# Exploring antibody substitutions against a DUF1569 protein

The target is a bacterial DUF1569 domain-containing protein.

Target sequence: MSKLILKNLDEALAELDKIAAKHNVQTVNWSAYRIFQHCAQTIAYSMTGYPAQKPKWLQWTIGKLAIFKFLRQGYMSHDLAAPVPGSPALQTEGTTAEGIALLRETIQQFKAFEKPLQPHLFFGTLSKQEYDQYFAMHLADHLSEVKY

Starting antibody Fv, numbered sequentially along each chain: VH: QVQLQQSDAELVKPGASVKISCKASGYLLNIFPMHWAKQKPEQGLEWIGYIKIFDGETKYNEKFKGKATLTADKSSSTAYMQLNSLTSEDSAVYFCKRGLLIHWGQGTTLTVSS VL: DIQMTQSPASLSVSVGETVTITCRASENVKNNLAWYQQKQGKSPQLLVYAASIPMDGVPSRFSGSGSGTQYSLKINSLQSEDFGSYYCQHYYTPPYTFGGGTRLEIK

Folding the sequences together gives this model.
């Protein structure tokens, strides 16, 4: 990864503003539009429920160890080409501006959400603050493939 | 590429109910909110609420609770708004809208007349 | 609820003039503000989001600005196709209220 550090969703929003100001955004694999849809989808599922869940024993062991490690170090690494398991396919074509606007709206919905959050598919139950930090790290990892 | 097609204009009597549809084509309707807005002639826009098609989760403007009921059919990618106990104050153009990225639907004109 | 106060309610101006439409939020909406254009008989169309970021294909003569509770849409050198109605909307917390609108008419 490019070592971009985003501590929380407020820093993620500021980084999205930087990207939105650029006219020539290039990516390695997924389009910027698809990347931002994927990030928005991940956030949305914390409110609605992920379509698939890893077994609870895996969440309570490997999943918790992984998220604790990521939260302590402040960044994560993951398969940047992996879709959310069980989710419908995302569109691959669209503009960067459309993707950013969707992600910004989804972040605002998450920030305003006051109902119980759903467990993460791999990490299990996360607090709102832990989800906030995770989503920022998740976006930062995907941005390693975005040149702007 | 995402298009929103709303149902045709309606002429109804006071006290009746109506159900306005908004069909999305393209993608992603399921997990992102579909918003609804009301525009009376020569007046401003009012946000009614949203529905997440994926699980039916809704949020309403308190002004419209009891008046509007938002539902969805995931298999057809269609959102619905039912308006109950219609009066002349409900005569308006009603729009569906997908976030900031999705164009507004074309609008559905509702006329409540005796 | 966050209220949006939009001014002016209407303007009568000539092609080539510059106009500024303002929108005041009753609370800080942290740049979660959109501007729409609505032609008569048509649906509103998004021009600007995040206070200042134009949608693709929006002419450069449109610019959004502001922060906190005060936001503006500026239209430089008006063209005949720019006449119509303009609305602001915040998308910070529900309800996502609109400004009262500005009707821009040819003089």
């Amino acid at each position: 990864m490019s070592k971009l550090i985003l501590k929380n969703l407020d820093e993620a929003l500021a980084e999205l503003d930087k990207i939105a100001a650029k006219h020539n955004v290039q990516t390695v694999n997924w389009s910027a539009y698809r990347i931002f849809q994927h990030c928005a989808q991940t956030i949305a599922y914390s409110m609605t429920g992920y379509p698939a869940q890893k077994p609870k024993w895996l969440q309570w062991t490997i999943g918790k160890l992984a998220i604790f490690k990521f939260l302590r170090q402040g960044y994560m690494s993951h398969d940047l080409a992996a879709p959310v398991p069980g989710s419908p396919a995302l569109q691959t074509e669209g503009t960067t501006a459309e993707g950013i606007a969707l992600l910004r709206e989804t972040i605002q919905q998450f920030k305003a959400f006051e109902k119980p959050l759903q467990p993460h598919l791999f990490f299990g139950t996360l607090s709102k603050q832990e989800y906030d930090q995770y989503f920022a790290m998740h976006l930062a990892d995907h941005l390693s493939e975005v040149k702007y | 590429q995402v298009q929103l097609q709303q149902s045709d204009a309606e002429l109804v009597k006071p006290g009746a109910s109506v159900k306005i549809s908004c069909k999305a084509s393209g993608y992603l309707l399921n997990i992102f909110p579909m918003h609804w807005a009301k525009q009376k002639p020569e007046q401003g826009l009012e946000w009614i609420g949203y529905i997440k098609i994926f699980d039916g989760e809704t949020k309403y403007n308190e002004k419209f609770k009891g008046k509007a009921t938002l539902t969805a059919d995931k298999s057809s990618s269609t959102a619905y708004m039912q308006l109950n106990s219609l009066t002349s104050e409900d005569s308006a153009v009603y729009f569906c809208k997908r976030g900031l990225l999705i164009h507004w639907g074309q609008g559905t004109t509702l006329t409540v007349s005796s | 609820d966050i209220q949006m106060t939009q001014s002016p309610a209407s303007l009568s101006v000539s092609v080539g003039e510059t106009v500024t439409i303002t929108c005041r939020a009753s609370e800080n909406v942290k740049n979660n503000l959109a501007w729409y254009q609505q032609k008569q008989g048509k649906s509103p169309q998004l021009l600007v989001y995040a206070a200042s970021i134009p949608m693709d294909g929006v002419p450069s003569r449109f610019s959004g600005s502001g922060s906190g509770t005060q936001y503006s849409l500026k239209i430089n050198s008006l063209q005949s196709e720019d006449f119509g109605s303009y609305y602001c909307q915040h998308y910070y917390t529900p309800p996502y209220t609109f400004g009262g609108g500005t009707r821009l008419e040819i003089k």

Every structure and outcome here is a computed prediction, and no binding has been measured.

## Mutant 1

Is heavy Asn30→Glu + heavy Ile31→Ala + light Asn32→Tyr + light Tyr91→Thr an upgrade over the starting design for binding? Yes, it is a predicted upgrade, and all four substitutions carry forward.

In the first heavy loop, Ile31 lies against target Tyr45, whereas the smaller Ala meets Met47, and Glu30 now grazes Thr48. Light position 32 trades a hydrogen bond to target Gln108 for aromatic packing against it, while light Thr91 gains a backbone hydrogen bond to that glutamine. The whole antibody also shifts, adding contacts with target Ala101, Leu102 and Glu105, so no single substitution can take the credit.

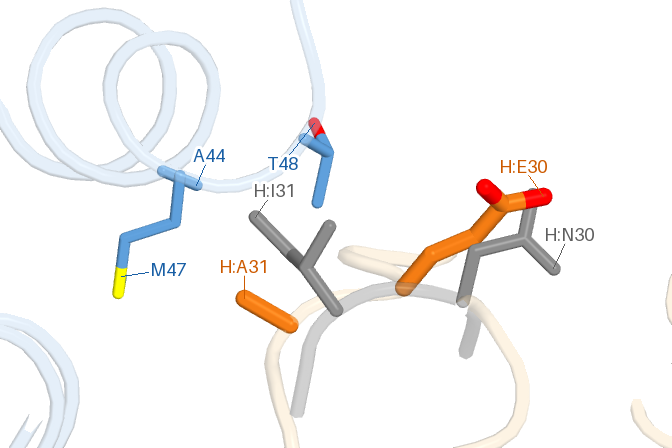
Heavy Ile31→Ala and Asn30→Glu near target Ala44, Met47 and Thr48, with the old binder laid onto the new pose, old side chains in gray, new ones in orange and target residues in blue. Throughout, dashed lines are the polar contacts of just the one model drawn; some don't hold up in repeat predictions, and the text doesn't count them.

## Mutant 2

Does light Tyr49→Trp disrupt the antibody's association with the target? Yes, the predicted disruption is severe, so Tyr stays.

This framework tyrosine rests on target Ile100, Ala101 and Arg104 and hydrogen-bonds to the backbone of Ala97 and Ala101. Trp keeps the packing but loses both bonds, and nearby light Met55 and Asp56 also lose contacts. The larger ring, with no hydroxyl, probably cannot settle against the helix in the same way.

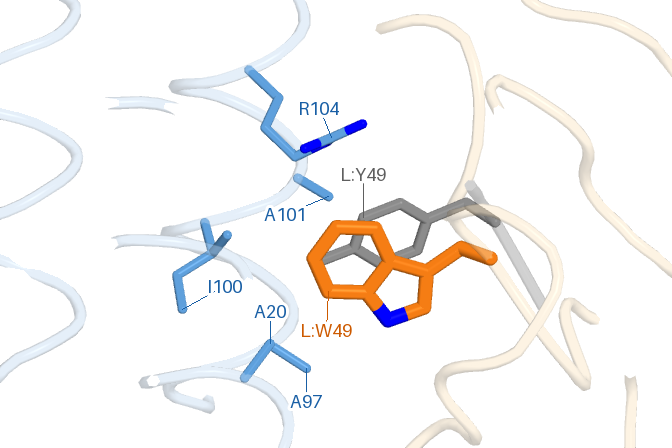
Light Tyr49→Trp with target Ala20, Ala97, Ile100, Ala101 and Arg104.

## Mutant 3

Would heavy Leu100→Asp + heavy Leu101→Ile outcompete the best design so far for the target? No, it is predicted to lose, and both leucines remain.

Leu100, in the third heavy loop, sits against target Glu105 and makes a backbone hydrogen bond to it. Asp gives up both interactions and touches target Leu102 instead, while Ile101 loses the faint contacts of its predecessor. Placing one carboxylate near another is a plausible cause, though the two substitutions cannot be separated.

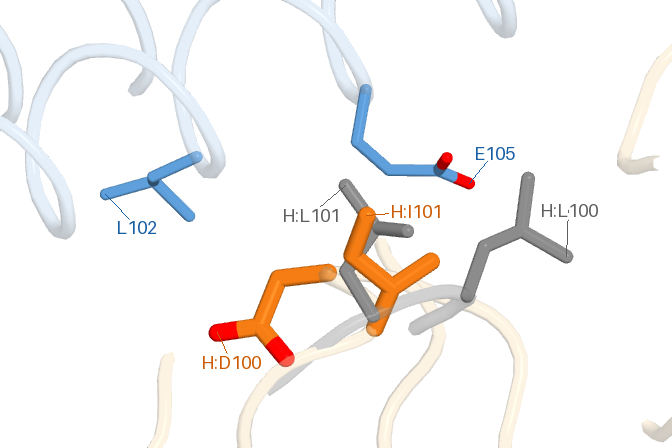
Heavy Leu100→Asp and Leu101→Ile with target Leu102 and Glu105, the old binder laid onto the new pose.

## Mutant 4

If heavy Lys52→Met + light Thr91→Ile were built, would it beat the best design so far at binding? Probably not: it is predicted to fall short, and neither substitution is kept.

Heavy Lys52 only brushes target Gln109 and Phe113, and Met makes no lasting contact. Light Ile91 retains the backbone hydrogen bond to target Gln108. Both substitutions remove a polar group, but these small contact changes do little to explain the loss.

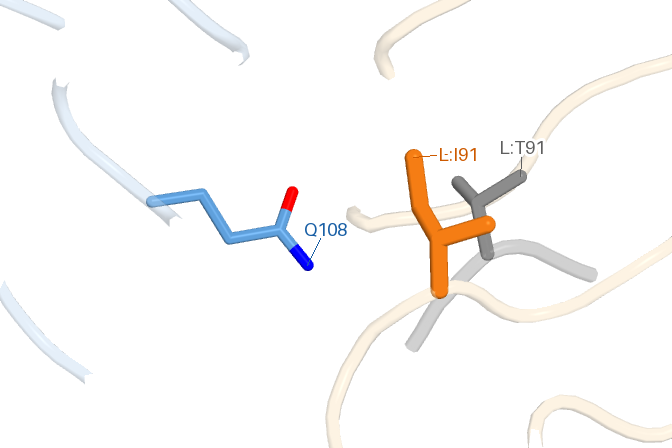
Light Thr91→Ile beside target Gln108.

## Mutant 5

Is heavy Ile102→Leu + light Val29→Ile an upgrade for binding? Yes, the prediction improves, making this the best design so far.

Heavy Ile102 touches target Glu98, and Leu extends that contact to Ala101. Leucine branches farther from the backbone, which may help it reach the flat patch around this alanine. Light position 29 has no stable target contact with either side chain, although an indirect contribution remains possible.

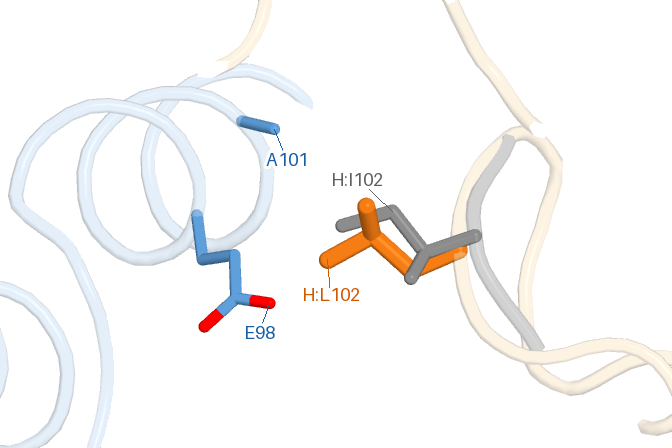
Heavy Ile102→Leu with target Glu98 and Ala101.

## Mutant 6

Does heavy Leu102→Ile + light Ala50→Met disrupt association with the target? Yes, it is predicted to weaken sharply, and the mutant is dropped.

Back as Ile, heavy position 102 keeps target Ala101 but loses Glu98. In the second light loop, Met50 presses on target Arg104, which Ala only skims. Since Ile102 is tolerated in earlier designs, crowding by the long methionine is a reasonable suspect, but it is not tested alone.

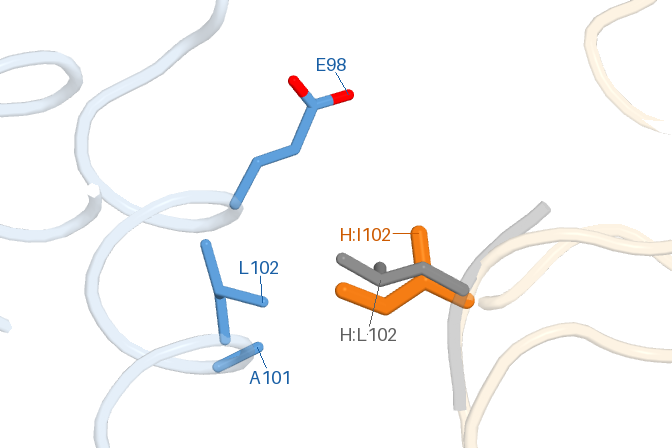
Heavy Leu102→Ile with target Glu98, Ala101 and Leu102.

## Mutant 7

Would heavy Gly99→Tyr + light Ile53→Arg outcompete the best design so far? No, it is predicted to lose by a wide margin, so both are discarded.

Heavy Gly99 hardly reaches target Glu105, whereas Tyr lies against both Glu105 and target Leu102. Light Arg53 exchanges a hydrophobic contact with target Ala20 for a salt bridge to Asp17. Despite these additions, light Tyr49 loses both hydrogen bonds to the target backbone. One or both larger side chains may be upsetting the fit along the helix.

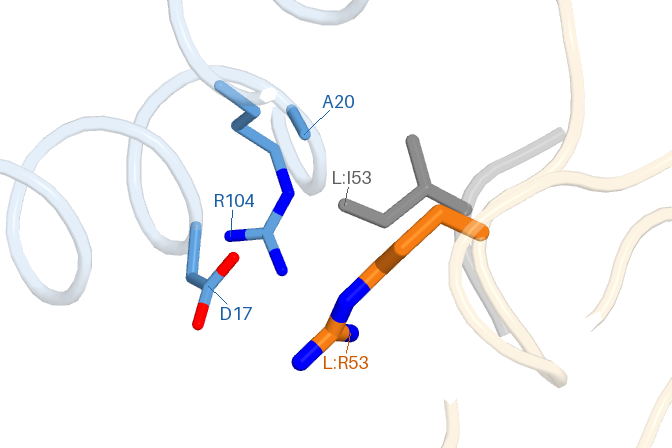
Light Ile53→Arg with target Asp17, Ala20 and Arg104.

## Mutant 8

If light Asp56→Thr were built, would it bind better than the best design so far? Probably not: the prediction is worse, and Asp stays.

From the second light loop, Asp56 touches target Thr95 and Ala97 and hydrogen-bonds to the backbone of Thr96 and Ala97. Thr touches and bonds to Thr95 alone. A carboxylate is well suited to the exposed backbone NH groups at the start of a helix, which may explain the preference.

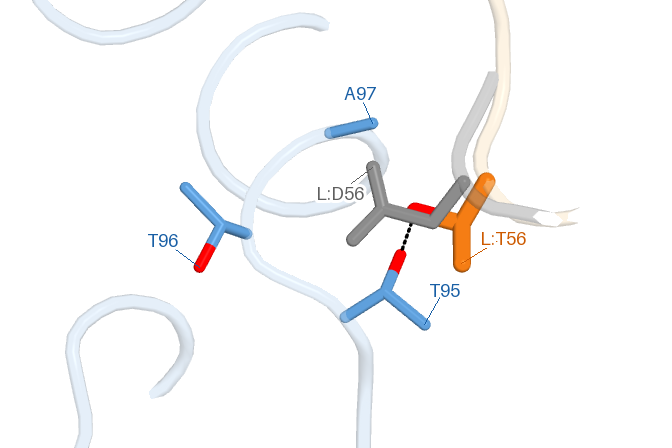
Light Asp56→Thr with target Thr95, Thr96 and Ala97.

## Mutant 9

Is heavy Ala31→Thr an upgrade for binding? No, it is a predicted downgrade, so Ala is retained.

In the best design so far, heavy Ala31 nestles against target Ala44, a contact that Thr nearly loses. Heavy Leu29 also leaves target Ala40 and Gln41, and heavy Phe32 leaves Glu105, while the start of the loop picks up Pro88 and Gln91. A branched side chain seems to disturb how this loop sits.

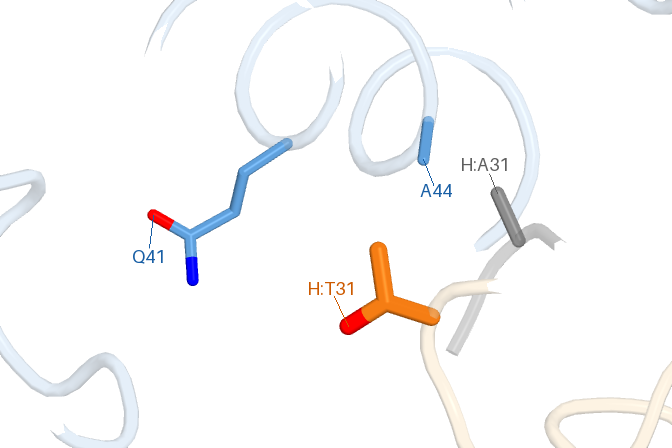
Heavy Ala31→Thr with target Gln41 and Ala44, the old binder laid onto the new pose.

## Mutant 10

Does heavy Phe32→Leu disrupt association with the target? No, it is predicted to promote it, and this becomes the best design so far.

Phe spreads across target Leu102, Glu105, Thr106 and Gln109. Leu keeps only Glu105, while neighboring heavy Pro33 picks up Gln109. The reduced contact does not itself explain the gain, but a smaller hydrophobic side chain may let the loop sit more comfortably.

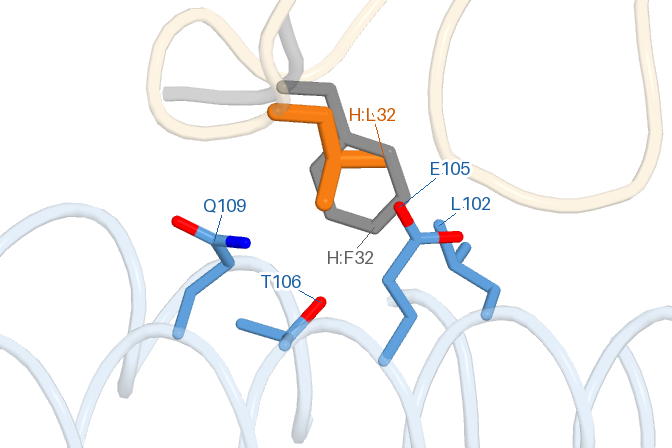
Heavy Phe32→Leu with target Leu102, Glu105, Thr106 and Gln109.

## Mutant 11

Would light Ile53→Leu outcompete the best design so far? Plausibly not: they look evenly matched in the prediction, and Ile stays.

Both isomers cover target Ala20. Light Met55 and Asp56 gain contact with target Ala97, while heavy Leu102 loses Ala101 and light Tyr49 loses its two hydrogen bonds. Those bonds can evidently go without a net penalty, so their loss alone may not account for mutants 2 and 7.

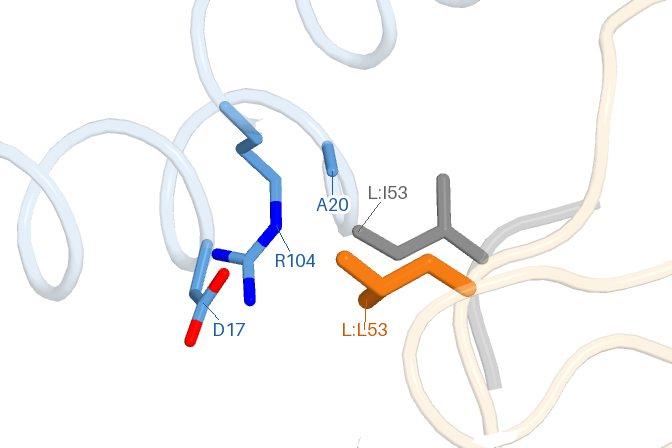
Light Ile53→Leu with target Asp17, Ala20 and Arg104.

## Mutant 12

If heavy Phe54→Tyr were built, would it beat the best design so far at binding? Probably not: the two are predicted to be about even, so Phe remains.

In the second heavy loop, Phe54 lies against target Thr48 and Phe113. Tyr keeps Thr48, loses Phe113 and finds no target partner for its hydroxyl. Either aromatic ring appears adequate here.

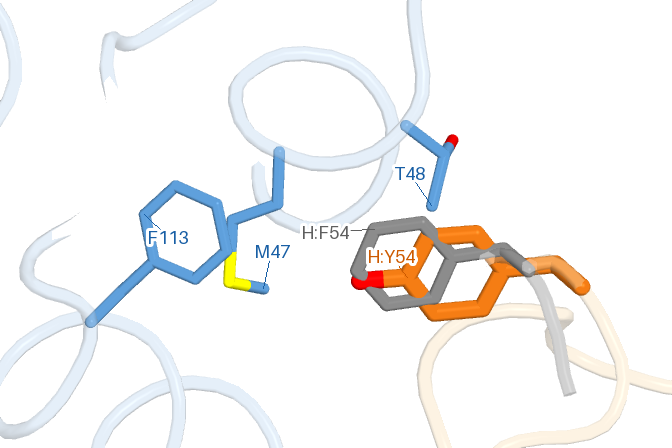
Heavy Phe54→Tyr with target Met47, Thr48 and Phe113.

## Mutant 13

Is heavy Leu29→Pro an upgrade for binding? No, it is predicted to be a sideways move, and Leu is kept.

Leu29 fits against target Ala40, Gln41 and Leu102. Pro holds on to Ala40 and Leu102 and swaps Gln41 for Ala44, while heavy Tyr27 takes up Gln41 and heavy Ala31 gains Met47. This largely nonpolar patch seems to accept either hydrophobic shape.

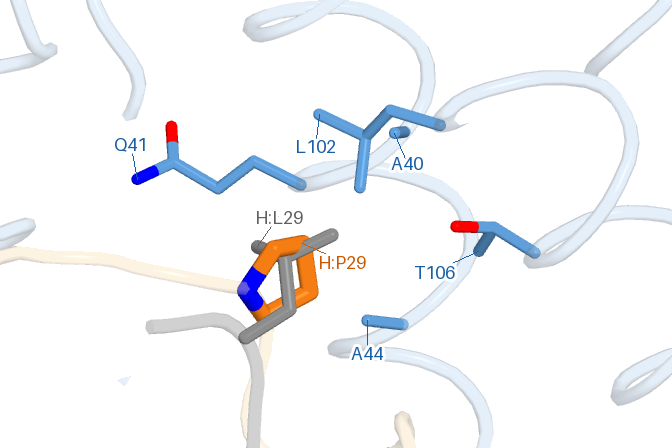
Heavy Leu29→Pro with target Ala40, Gln41, Ala44, Leu102 and Thr106.

## Mutant 14

Does heavy Leu29→Phe + heavy Leu101→Gly + light Asp56→Thr + light Tyr92→Thr disrupt association? Yes, the predicted setback is large, and none is adopted.

The mutant cannot be placed reliably on the target, so its contacts are unknown. Beforehand, heavy Leu29 covers the patch at target Ala40, heavy Leu101 grazes Ala101 and Glu105, light Asp56 bonds to Thr95, and light Tyr92 makes a backbone hydrogen bond to Gln108. Asp56→Thr is already unfavorable alone in mutant 8, but its share of this loss is unclear.

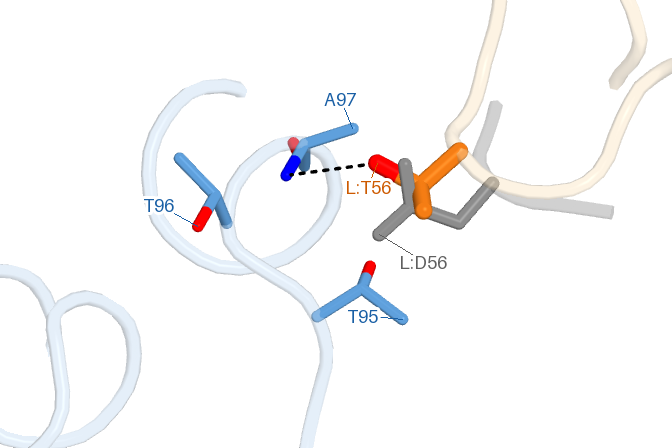
Light Asp56→Thr with target Thr95, Thr96 and Ala97.

## Mutant 15

Would heavy Leu29→Glu + heavy Leu32→Phe + light Tyr32→His + light Tyr92→Glu outcompete the best design so far? No, it is predicted to fall far behind, and all four are set aside.

Heavy Glu29 leaves the nonpolar patch, probably because of its charge, and heavy Leu28 moves in. Heavy Phe32 regains target Leu102 and Thr106 but reverses the gain of mutant 10. Light His32 hydrogen-bonds to target Gln108 in place of packing on it, while light positions 91 and 92 both lose their backbone bonds to that residue. The damage may well have several sources.

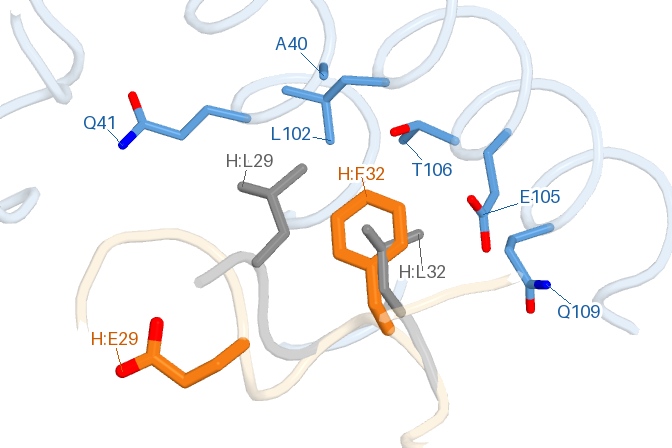
Heavy Leu32→Phe and Leu29→Glu with target Ala40, Gln41, Leu102, Glu105, Thr106 and Gln109.

## Mutant 16

If heavy Leu32→Arg were built, would it beat the best design so far at binding? Probably not: it is predicted to fall far short, so Leu stays.

Where Leu simply rests on target Glu105, Arg forms a salt bridge with it and touches target Leu102. However, heavy Leu100 loses its packing on Glu105, and heavy Leu102 loses target Ala101. As with Phe, the larger side chain touches more and fares worse, here possibly by displacing the third heavy loop.

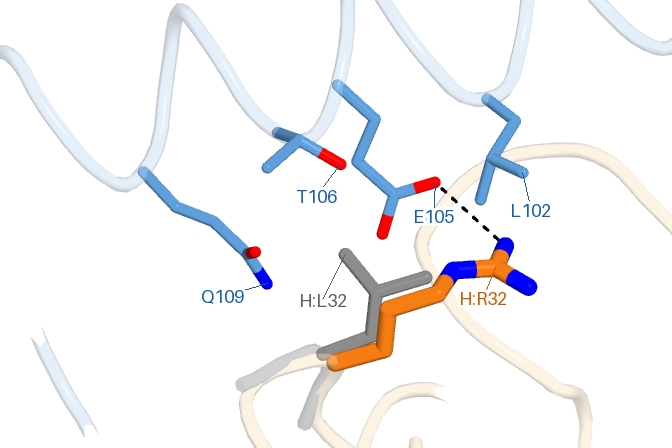
Heavy Leu32→Arg with target Leu102, Glu105, Thr106 and Gln109.

## What the target asks of a binder

The best design overall is mutant 10, which also carries the substitutions of mutants 1 and 5. It is predicted to bind far better than the start, with a confidently modelled interface.

Final sequence: VH: QVQLQQSDAELVKPGASVKISCKASGYLLEALPMHWAKQKPEQGLEWIGYIKIFDGETKYNEKFKGKATLTADKSSSTAYMQLNSLTSEDSAVYFCKRGLLLHWGQGTTLTVSS VL: DIQMTQSPASLSVSVGETVTITCRASENIKNYLAWYQQKQGKSPQLLVYAASIPMDGVPSRFSGSGSGTQYSLKINSLQSEDFGSYYCQHTYTPPYTFGGGTRLEIK

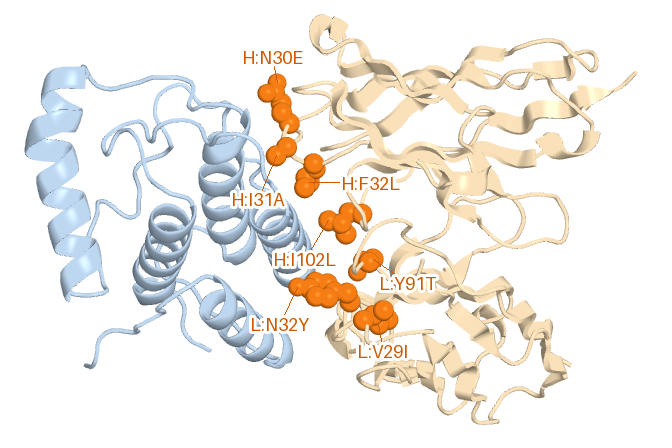
The final complex, with the target in pale blue, the antibody in pale orange and side chains that differ from the start as orange spheres.

The predictions favor a close fit along the target helix from Ala97 to Gln109. Light Tyr49 covers its first turns, with light Asp56 beside Thr95. Heavy Leu32, Leu100 and Leu102 supply medium-sized hydrophobic side chains along the middle. Farther on, light Tyr32 packs against Gln108, and light positions 91 and 92 make backbone hydrogen bonds to it.

Around target Ala40 and Ala44, the predictions favor Leu or Pro at heavy 29 and a small Ala at heavy 31. Either Phe or Tyr at heavy 54 suits target Thr48, and either Ile or Leu at light 53 suits Ala20. Heavy Asp55 and Glu57 form salt bridges with target Lys115, though their importance is untested.

The clearest things to avoid are extra bulk at heavy 31, heavy 32 and light 49, and Thr in place of light Asp56. Acidic residues at heavy 29 or 100 and larger ones at heavy 99 or light 50 also look risky, but appear only in combinations. Both mutants with a new arginine salt bridge fare far worse, so the predictions favor preserving the fit over adding a charge pair.